Student: Which surface does the binder cover on this target, a CN hydrolase domain-containing protein from a marine sediment metagenome?

The target sequence is MVDTAINDLKGRLAQIIQAGGDLIVIPMTSTDVDATFEDGYADEFLDTLLLDAQNVEAIGSTWARKVHLNAAITSAVDDINDLWRVILDADDTWTAVLAGNDVTEILICEDGASDAVRRCIGKWVFAVTTDGNDVTANYDQTLGIWTAA

The starting minibinder, 91 residues long, is ELSFFYNRPIPDLDKKGTHTYNFQPIPFEPFTEEELEEYSEEERREILRGFEKYLDERWDEILKKNGYKLLSPEEAEKLMEELLEEYLRRR

Backbone model:
Amino acid sequence: MVDTAINDLKGRLAQIIQAGGDLIVIPMTSTDVDATFEDGYADEFLDTLLLDAQNVEAIGSTWARKVHLNAAITSAVDDINDLWRVILDADDTWTAVLAGNDVTEILICEDGASDAVRRCIGKWVFAVTTDGNDVTANYDQTLGIWTAA
Amino acid sequence: ELSFFYNRPIPDLDKKGTHTYNFQPIPFEPFTEEELEEYSEEERREILRGFEKYLDERWDEILKKNGYKLLSPEEAEKLMEELLEEYLRRR
């Protein structure tokens, strides 16, 4: 399950952001990563993940990876609720995604110079039927995209 | 303890020229204290994986029944509790 899988080694996402790390959002037509994230996977890198034929990146039409630089990511402790929040300050928009390019999930990785160093952090359901409209992933600016206790 | 939550976007298809998918994390405690004692960790993982597949198969239908309305965290938690109860009855 997504929050359980992203509770990834005790708040690693928040630690990555505090250390100055960037994130990359990757649309996928399919994935098979539940066991990876549920078992506290620390070192599955994107290049290895994509070797599995069931993990198919969406590359049709205008689908593209989206980088969120550290300066545009908020990592905040919510002392009232005893949790960390990670907030992506900007939405992601893919312009005019043609019909026939559906996706099912997005992956979030720590960004780096290549897929060999992009550490996989988690996945979110992102079931999009494409039809030529823009597609926007709107990230909640109060609750964030992830919480950890 | 395991929190079953998830970041399933709620689409807003009324805007011309763009389909917006709203991500918000929803905290959810799927198991009571009695169920935590009754089920092993492995059984709880199996139940949650089955529930996730149940949601995947029905999510579009669930959104249509709710009119694609953005829910408050409290409304979303209540919906997830109801859906889990339904899943468990049918399991």

Tutor: The site is mostly strands and loops, mixing hydrophobic, polar and charged side chains, though the starting binder cannot be placed there with confidence. Each effect I describe rests on how a modelled interface scores, so structures and outcomes alike are computed, not measured.

Student: What happens with S3F, T18N and T20K?

Tutor: Predicted affinity stays about level. These mutations, in an early loop and the binder's second strand, leave its placement uncertain. The start remains the working design.

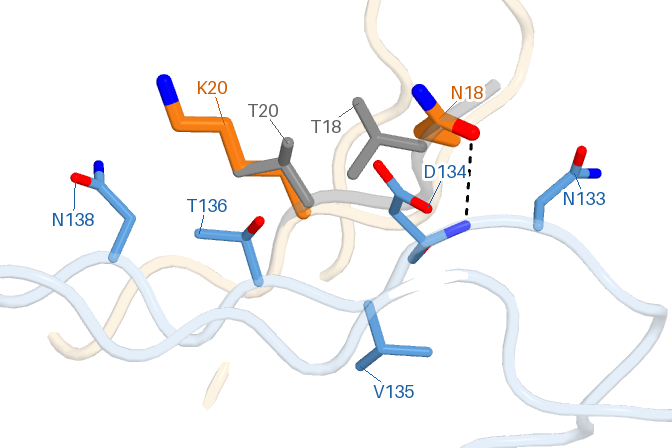
T18N and T20K near target Asp134 and Thr136, with old side chains gray, new ones orange and target residues blue. In every panel, a dashed line is a polar contact in that particular model; the text follows the consensus of the predictions, so the two can differ.

Student: How about Y6L, R8Q and Y21W?

Tutor: That design comes out behind in the prediction. It alters the first two strands and a loop between them, but there are no dependable contacts to explain the decline.

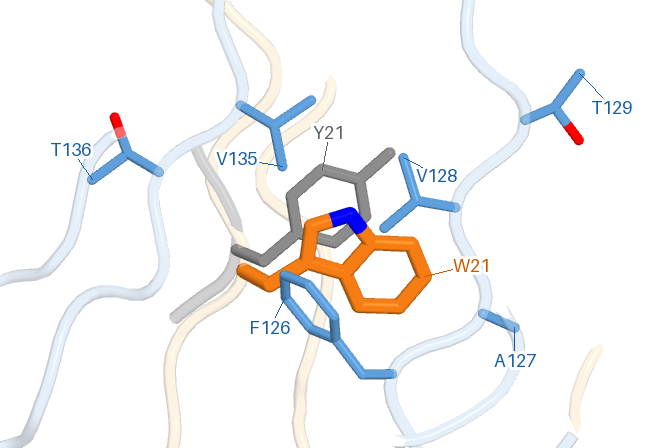
Y21W near target Phe126 and Val128.

Student: And F5H, H19R and P73M?

Tutor: The design is inferior by the score. The first two mutations sit in strands and the other in the third helix; the binding arrangement remains unresolved.

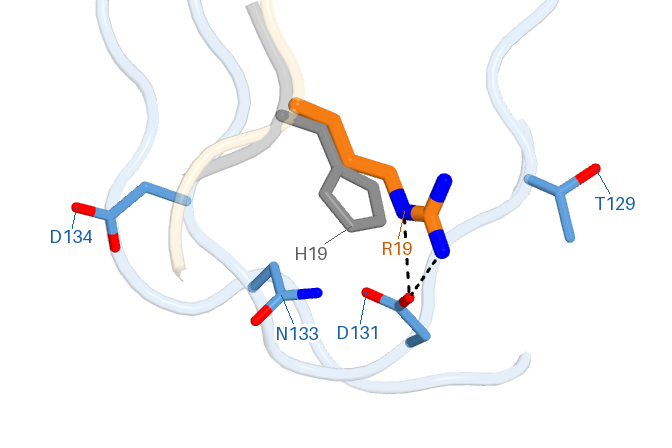
H19R near target Asp131 and Asp134.

Student: What does Q24E do alone?

Tutor: Predicted affinity falls. This loop position gains a negative charge, which target Asp140 might repel, but the placement is too uncertain to tell.

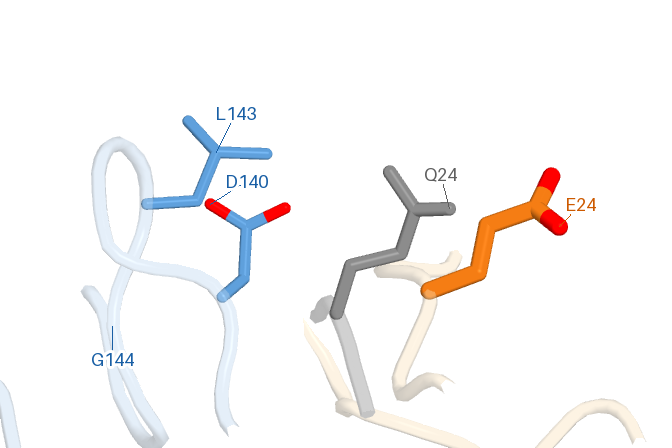
Q24E near target Asp140 and Leu143.

Student: What if Q24E comes with T18N and W59Y?

Tutor: The combination also comes out behind in the prediction. W59Y shrinks an aromatic side chain in the second helix, but no reliable interface emerges to interpret.

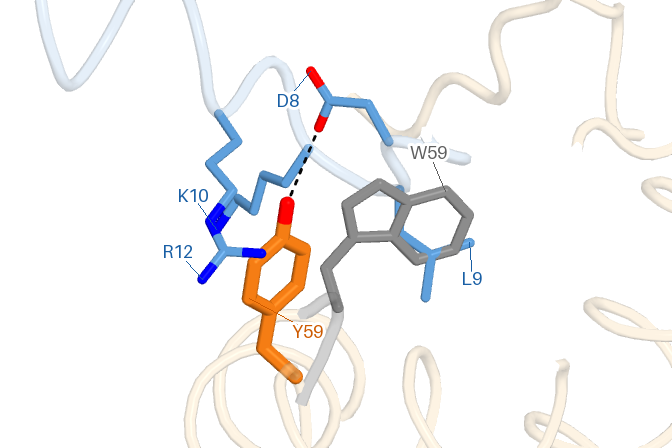
W59Y near target Leu9 and Lys10, with the old binder laid onto the new pose.

Student: How do Y6D, F23H and D56A fare?

Tutor: They are inferior by the score. Two strand aromatics become more polar and the second helix loses a charge. With docking still uncertain, the cause is unclear.

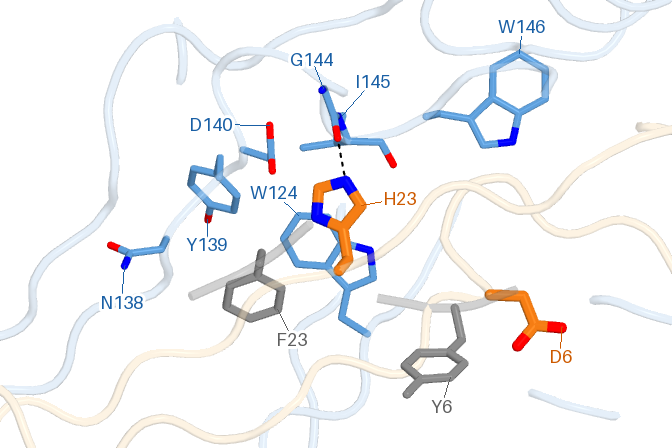
F23H and Y6D near target Trp124, Tyr139 and Trp146.

Student: What about S3Y, Y21F and P27V?

Tutor: Predicted affinity rises, and this becomes the working design, now with a definite placement. The binder's loop residue Tyr3 hydrogen-bonds to the backbone of target Asn81 and rests against Leu83, which binder Val27, in the third strand, just grazes.

Binder Phe21 lies against target Phe126 and Val128, a hydrophobic patch suited to a plain aromatic ring. Its backbone pairs with target Thr136 and Asn138, so the binder's second strand runs alongside a target strand. No single mutation can take the credit.

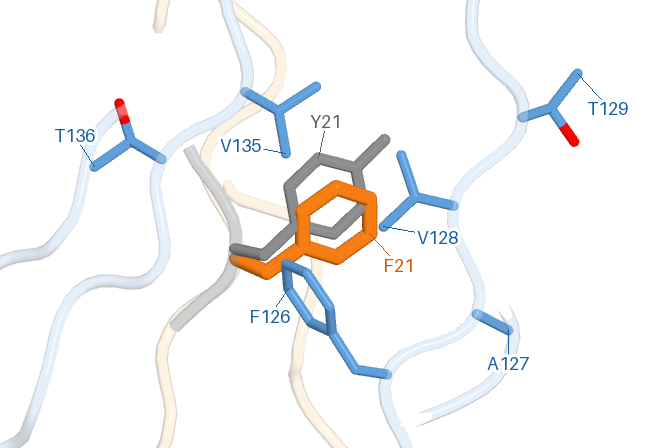
Y21F near target Phe126, Val128 and Thr136.

Student: What follows from T18K, H19Y and E52W?

Tutor: The design comes out far behind in the prediction, and the placement becomes uncertain again. Previously, binder Thr18 hydrogen-bonded to the backbone of target Asp134, His19 to target Asp131, and the second helix's Glu52 to the backbone of target Val2. Larger side chains may disrupt these polar contacts.

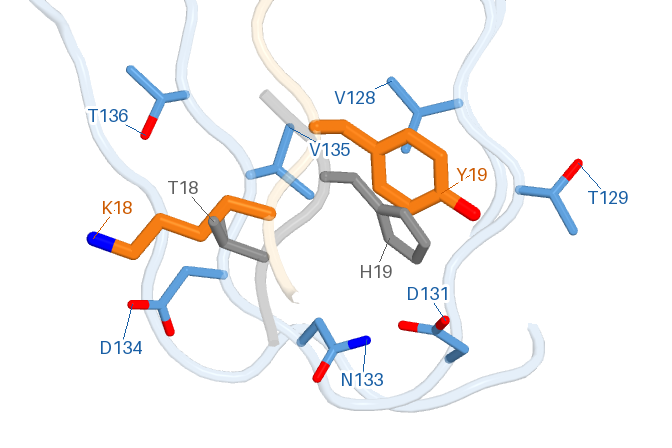
H19Y and T18K near target Asp131, Asp134 and Val135.

Student: And L2H, H19L and F23W?

Tutor: Predicted affinity falls steeply, again without a trustworthy placement. Binder Leu2, in a loop, had touched target Ile6, and Phe23 had nestled against target Trp124 and Tyr139. Tryptophan may crowd that spot, while leucine cannot make His19's side-chain hydrogen bond. Any of the three could contribute.

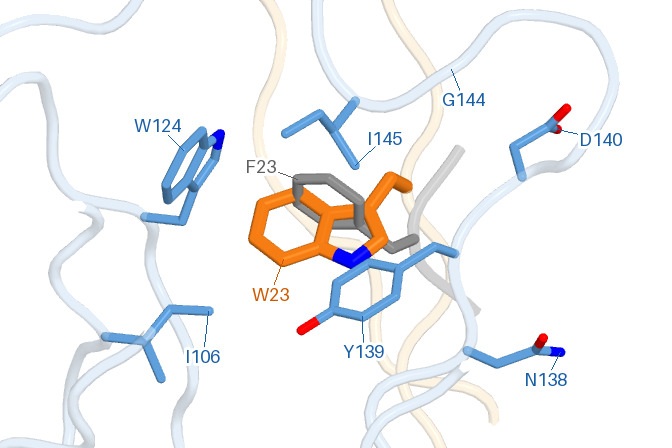
F23W near target Ile106, Trp124 and Tyr139.

Student: What do P25L, E29K and P73R do?

Tutor: The result is superior by the score and becomes the working design. Binder Pro25, in a loop, touched target Leu143 and Gly144. Leu25 instead contacts target Ile145, Trp146 and Thr147, and its backbone hydrogen-bonds to target Arg85 and Gly144. Unlike proline, leucine has a backbone NH to donate, which plausibly helps.

Binder Arg73 keeps proline's contact with target Leu143 and adds a salt bridge to Asp78, though the positive Arg85 is nearby. Binder position 29, in a loop, has no lasting contact either way. Binder Phe5 and Tyr6 lose some packing, and each mutation's share of the gain is unknown.

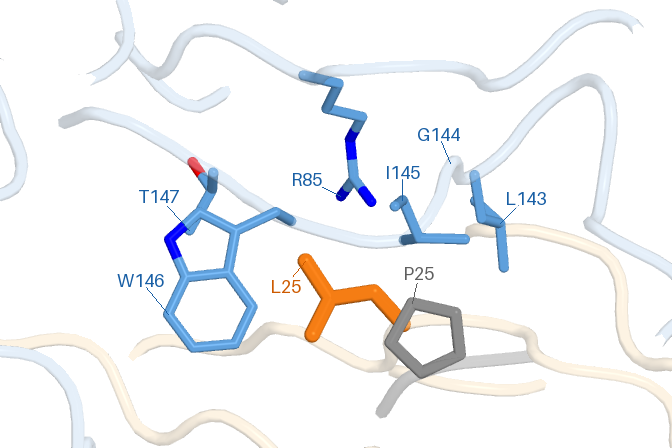
P25L near target Arg85, Gly144 and Trp146.

Student: How about H19S, F21Y and F23M?

Tutor: Predicted affinity barely moves, so the working design stands. Binder Ser19 loses the hydrogen bond to target Asp131, Tyr21 adds contact with target Val135, and Met23 covers much of phenylalanine's aromatic patch. All three keep their backbone pairing, which may matter more than exact side chains, although gains and losses could be cancelling.

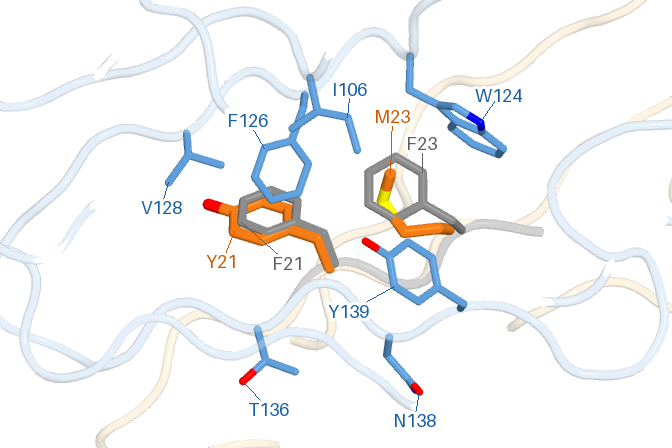
F23M and F21Y near target Trp124, Phe126 and Tyr139.

Student: What does L63V do, in the second helix?

Tutor: It comes out ahead in the prediction and joins the working design. Neither leucine nor valine makes a lasting target contact. Elsewhere, binder Arg73 gains packing against target Ile80, while Phe23 loses target Ile106 and Glu52 loses target Val2. The contacts don't really explain the gain; a shift within the binder is possible.

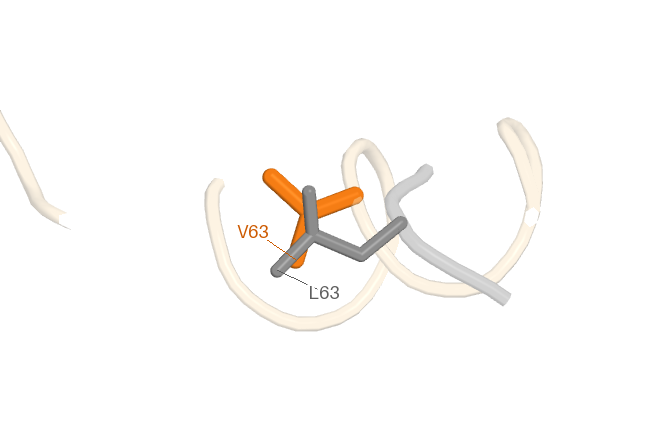
L63V, with no target residue close enough to be drawn.

Student: And H19K alone?

Tutor: It is far inferior by the score. Binder Lys19 keeps the backbone pairing, turns histidine's hydrogen bond with target Asp131 into a salt bridge, and bonds to the backbone of target Thr129. However, binder Gln24 loses its contacts with target Asp140 and Leu143. Since serine was tolerated in combination, I infer that a compact polar residue suits this position better than a long charged one.

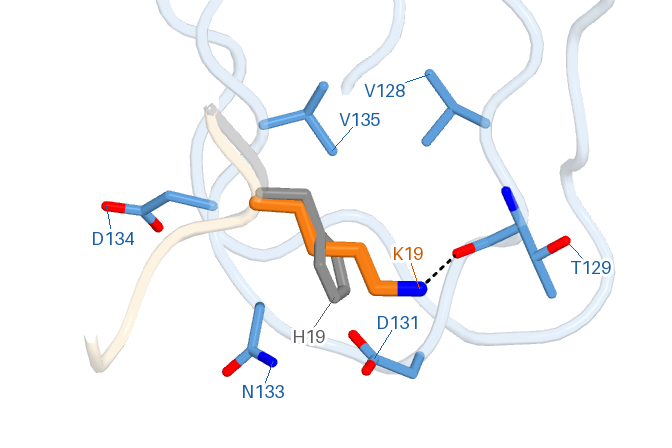
H19K near target Thr129 and Asp131.

Student: What about K29R?

Tutor: The two are about even in the prediction, so lysine stays. Arginine lies more fully against target Asn81, which lysine only brushed, while binder Glu52 loses its hydrogen bond to target Met1. The charge is unchanged, and the extra contact brings no evident benefit.

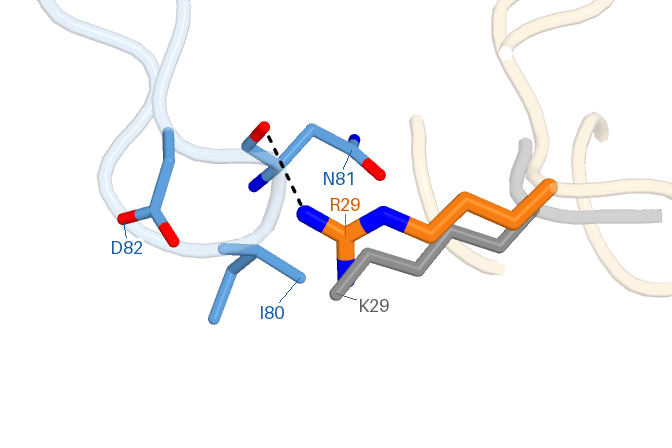
K29R near target Ile80, Asn81 and Asp82.

Student: How does Q24W fare?

Tutor: Predicted affinity drops sharply. Tryptophan touches target Asp140 and Leu143, as glutamine did, but loses the hydrogen bond to Asp140. Binder Glu52 also loses its bond to target Met1. A bulky ring probably fits poorly beside this acidic loop residue.

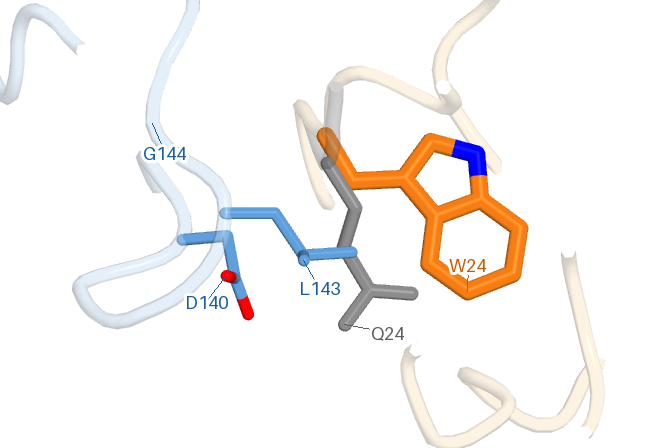
Q24W near target Asp140 and Leu143.

Student: What happens with F21Y, V27E and E77K?

Tutor: That design comes out well behind in the prediction. Binder Glu27 turns valine's packing against target Arg85 into a salt bridge, but Lys77, in the third helix, loses glutamate's hydrogen bond to target Asn81. Binder Tyr3 loses Asn81 too. Tyr21 again adds target Val135 and was tolerated in another combination, so I suspect the charge changes, without being able to separate them.

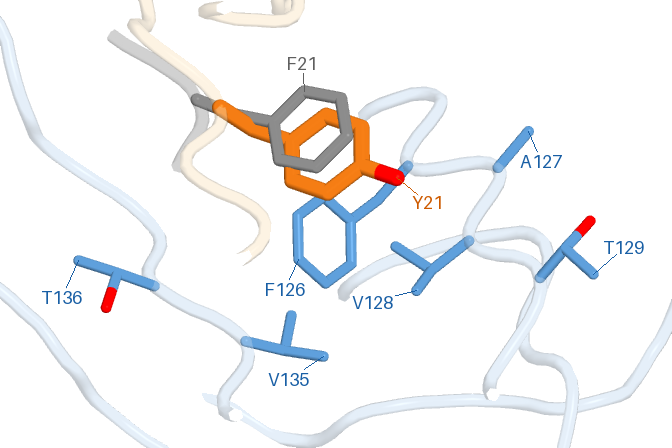
F21Y near target Phe126, Val128 and Val135.

Student: And Q24S, R73H and E77Q?

Tutor: By the score it is roughly a tie, and none is kept. Binder Ser24 still touches target Asp140 and Leu143, without the hydrogen bond. His73 adds packing with target Asp78 and Arg85 to arginine's Ile80 and Leu143, while Gln77 merely skims target Ile80 and Asn81. The hydrogen bonds at 24 and 77 thus seem dispensable here, pointing to bulk as tryptophan's problem at 24.

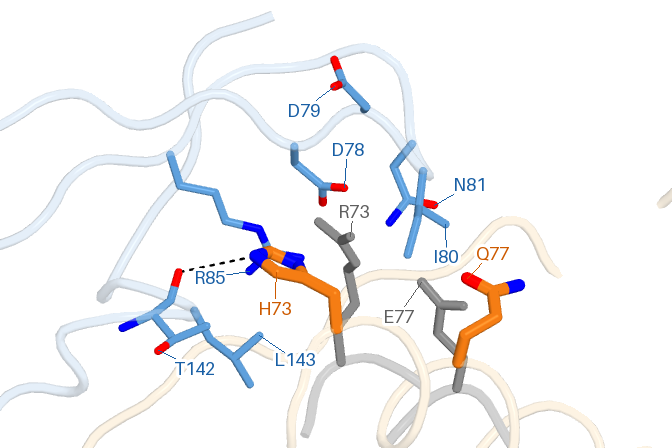
R73H and E77Q near target Asp78, Ile80 and Asn81.

Student: What about Y3S, V27P and E52R?

Tutor: Predicted affinity falls a long way. Binder Ser3 gives up tyrosine's hold on target Asn81 and Leu83, Pro27 hardly reaches target Arg85, and Arg52 loses glutamate's contact with target Met1. Two of these restore starting residues, which fits Tyr3 and Val27 being useful, but E52R clouds that inference.

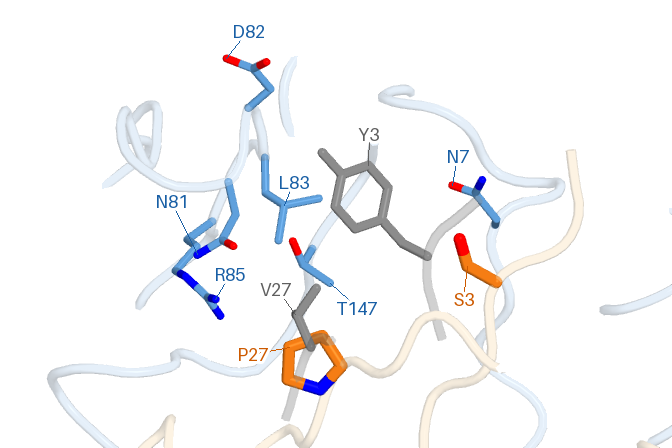
Y3S and V27P near target Asn81, Leu83 and Arg85.

Student: What does F4G do, in the first strand?

Tutor: It is greatly inferior by the score. Phenylalanine only grazed target Met1 and Val2, and glycine keeps no stable contact. Yet binder Tyr3 also loses packing against target Asn81, and Gln24 loses target Asp140. Glycine is flexible and a poor strand former, so Phe4 may help hold the binder in shape.

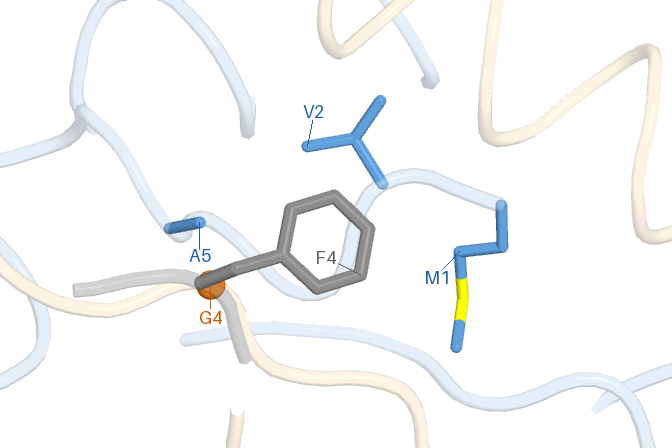
F4G near target Met1, Val2 and Ala5.

Student: Which design is best overall?

Tutor: The one carrying S3Y, Y21F, P25L, P27V, E29K, L63V and P73R. It comes out far ahead of the start in the prediction, with a confidently modelled interface.

Its sequence is ELYFFYNRPIPDLDKKGTHTFNFQLIVFKPFTEEELEEYSEEERREILRGFEKYLDERWDEIVKKNGYKLLSREEAEKLMEELLEEYLRRR

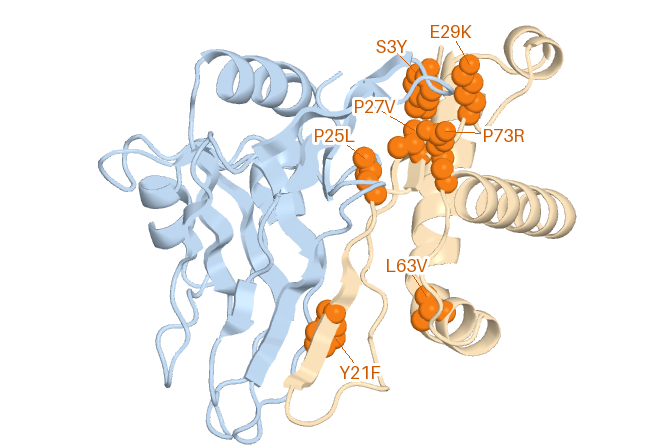
The final complex, with the target pale blue, the binder pale orange and side chains that differ from the start as orange spheres.

Student: So what does this target want from a binder?

Tutor: The predictions favor a binder whose residues 17 to 23 pair, backbone to backbone, with target Asp134 through Asp140. Along that stretch they favor a compact polar residue at 19 facing target Asp131, an aromatic at 21 against target Phe126 and Val128, and phenylalanine or perhaps methionine at 23 against target Trp124 and Tyr139.

Beyond the strand, the favored designs have a modest polar side chain at binder position 24 and leucine at 25, whose backbone bonds to target Gly144. They place Tyr3 by target Asn81 and Leu83, Val27 against target Arg85, and arginine or perhaps histidine at 73 over target Ile80 and Leu143. Binder Phe4 and Val63 are favored despite little or no contact.

The predictions argue against lysine at 19, tryptophan at 24 and glycine at 4, and less certainly against proline at 25 and 27. They also caution against counting on a new salt bridge when other contacts are lost along with it.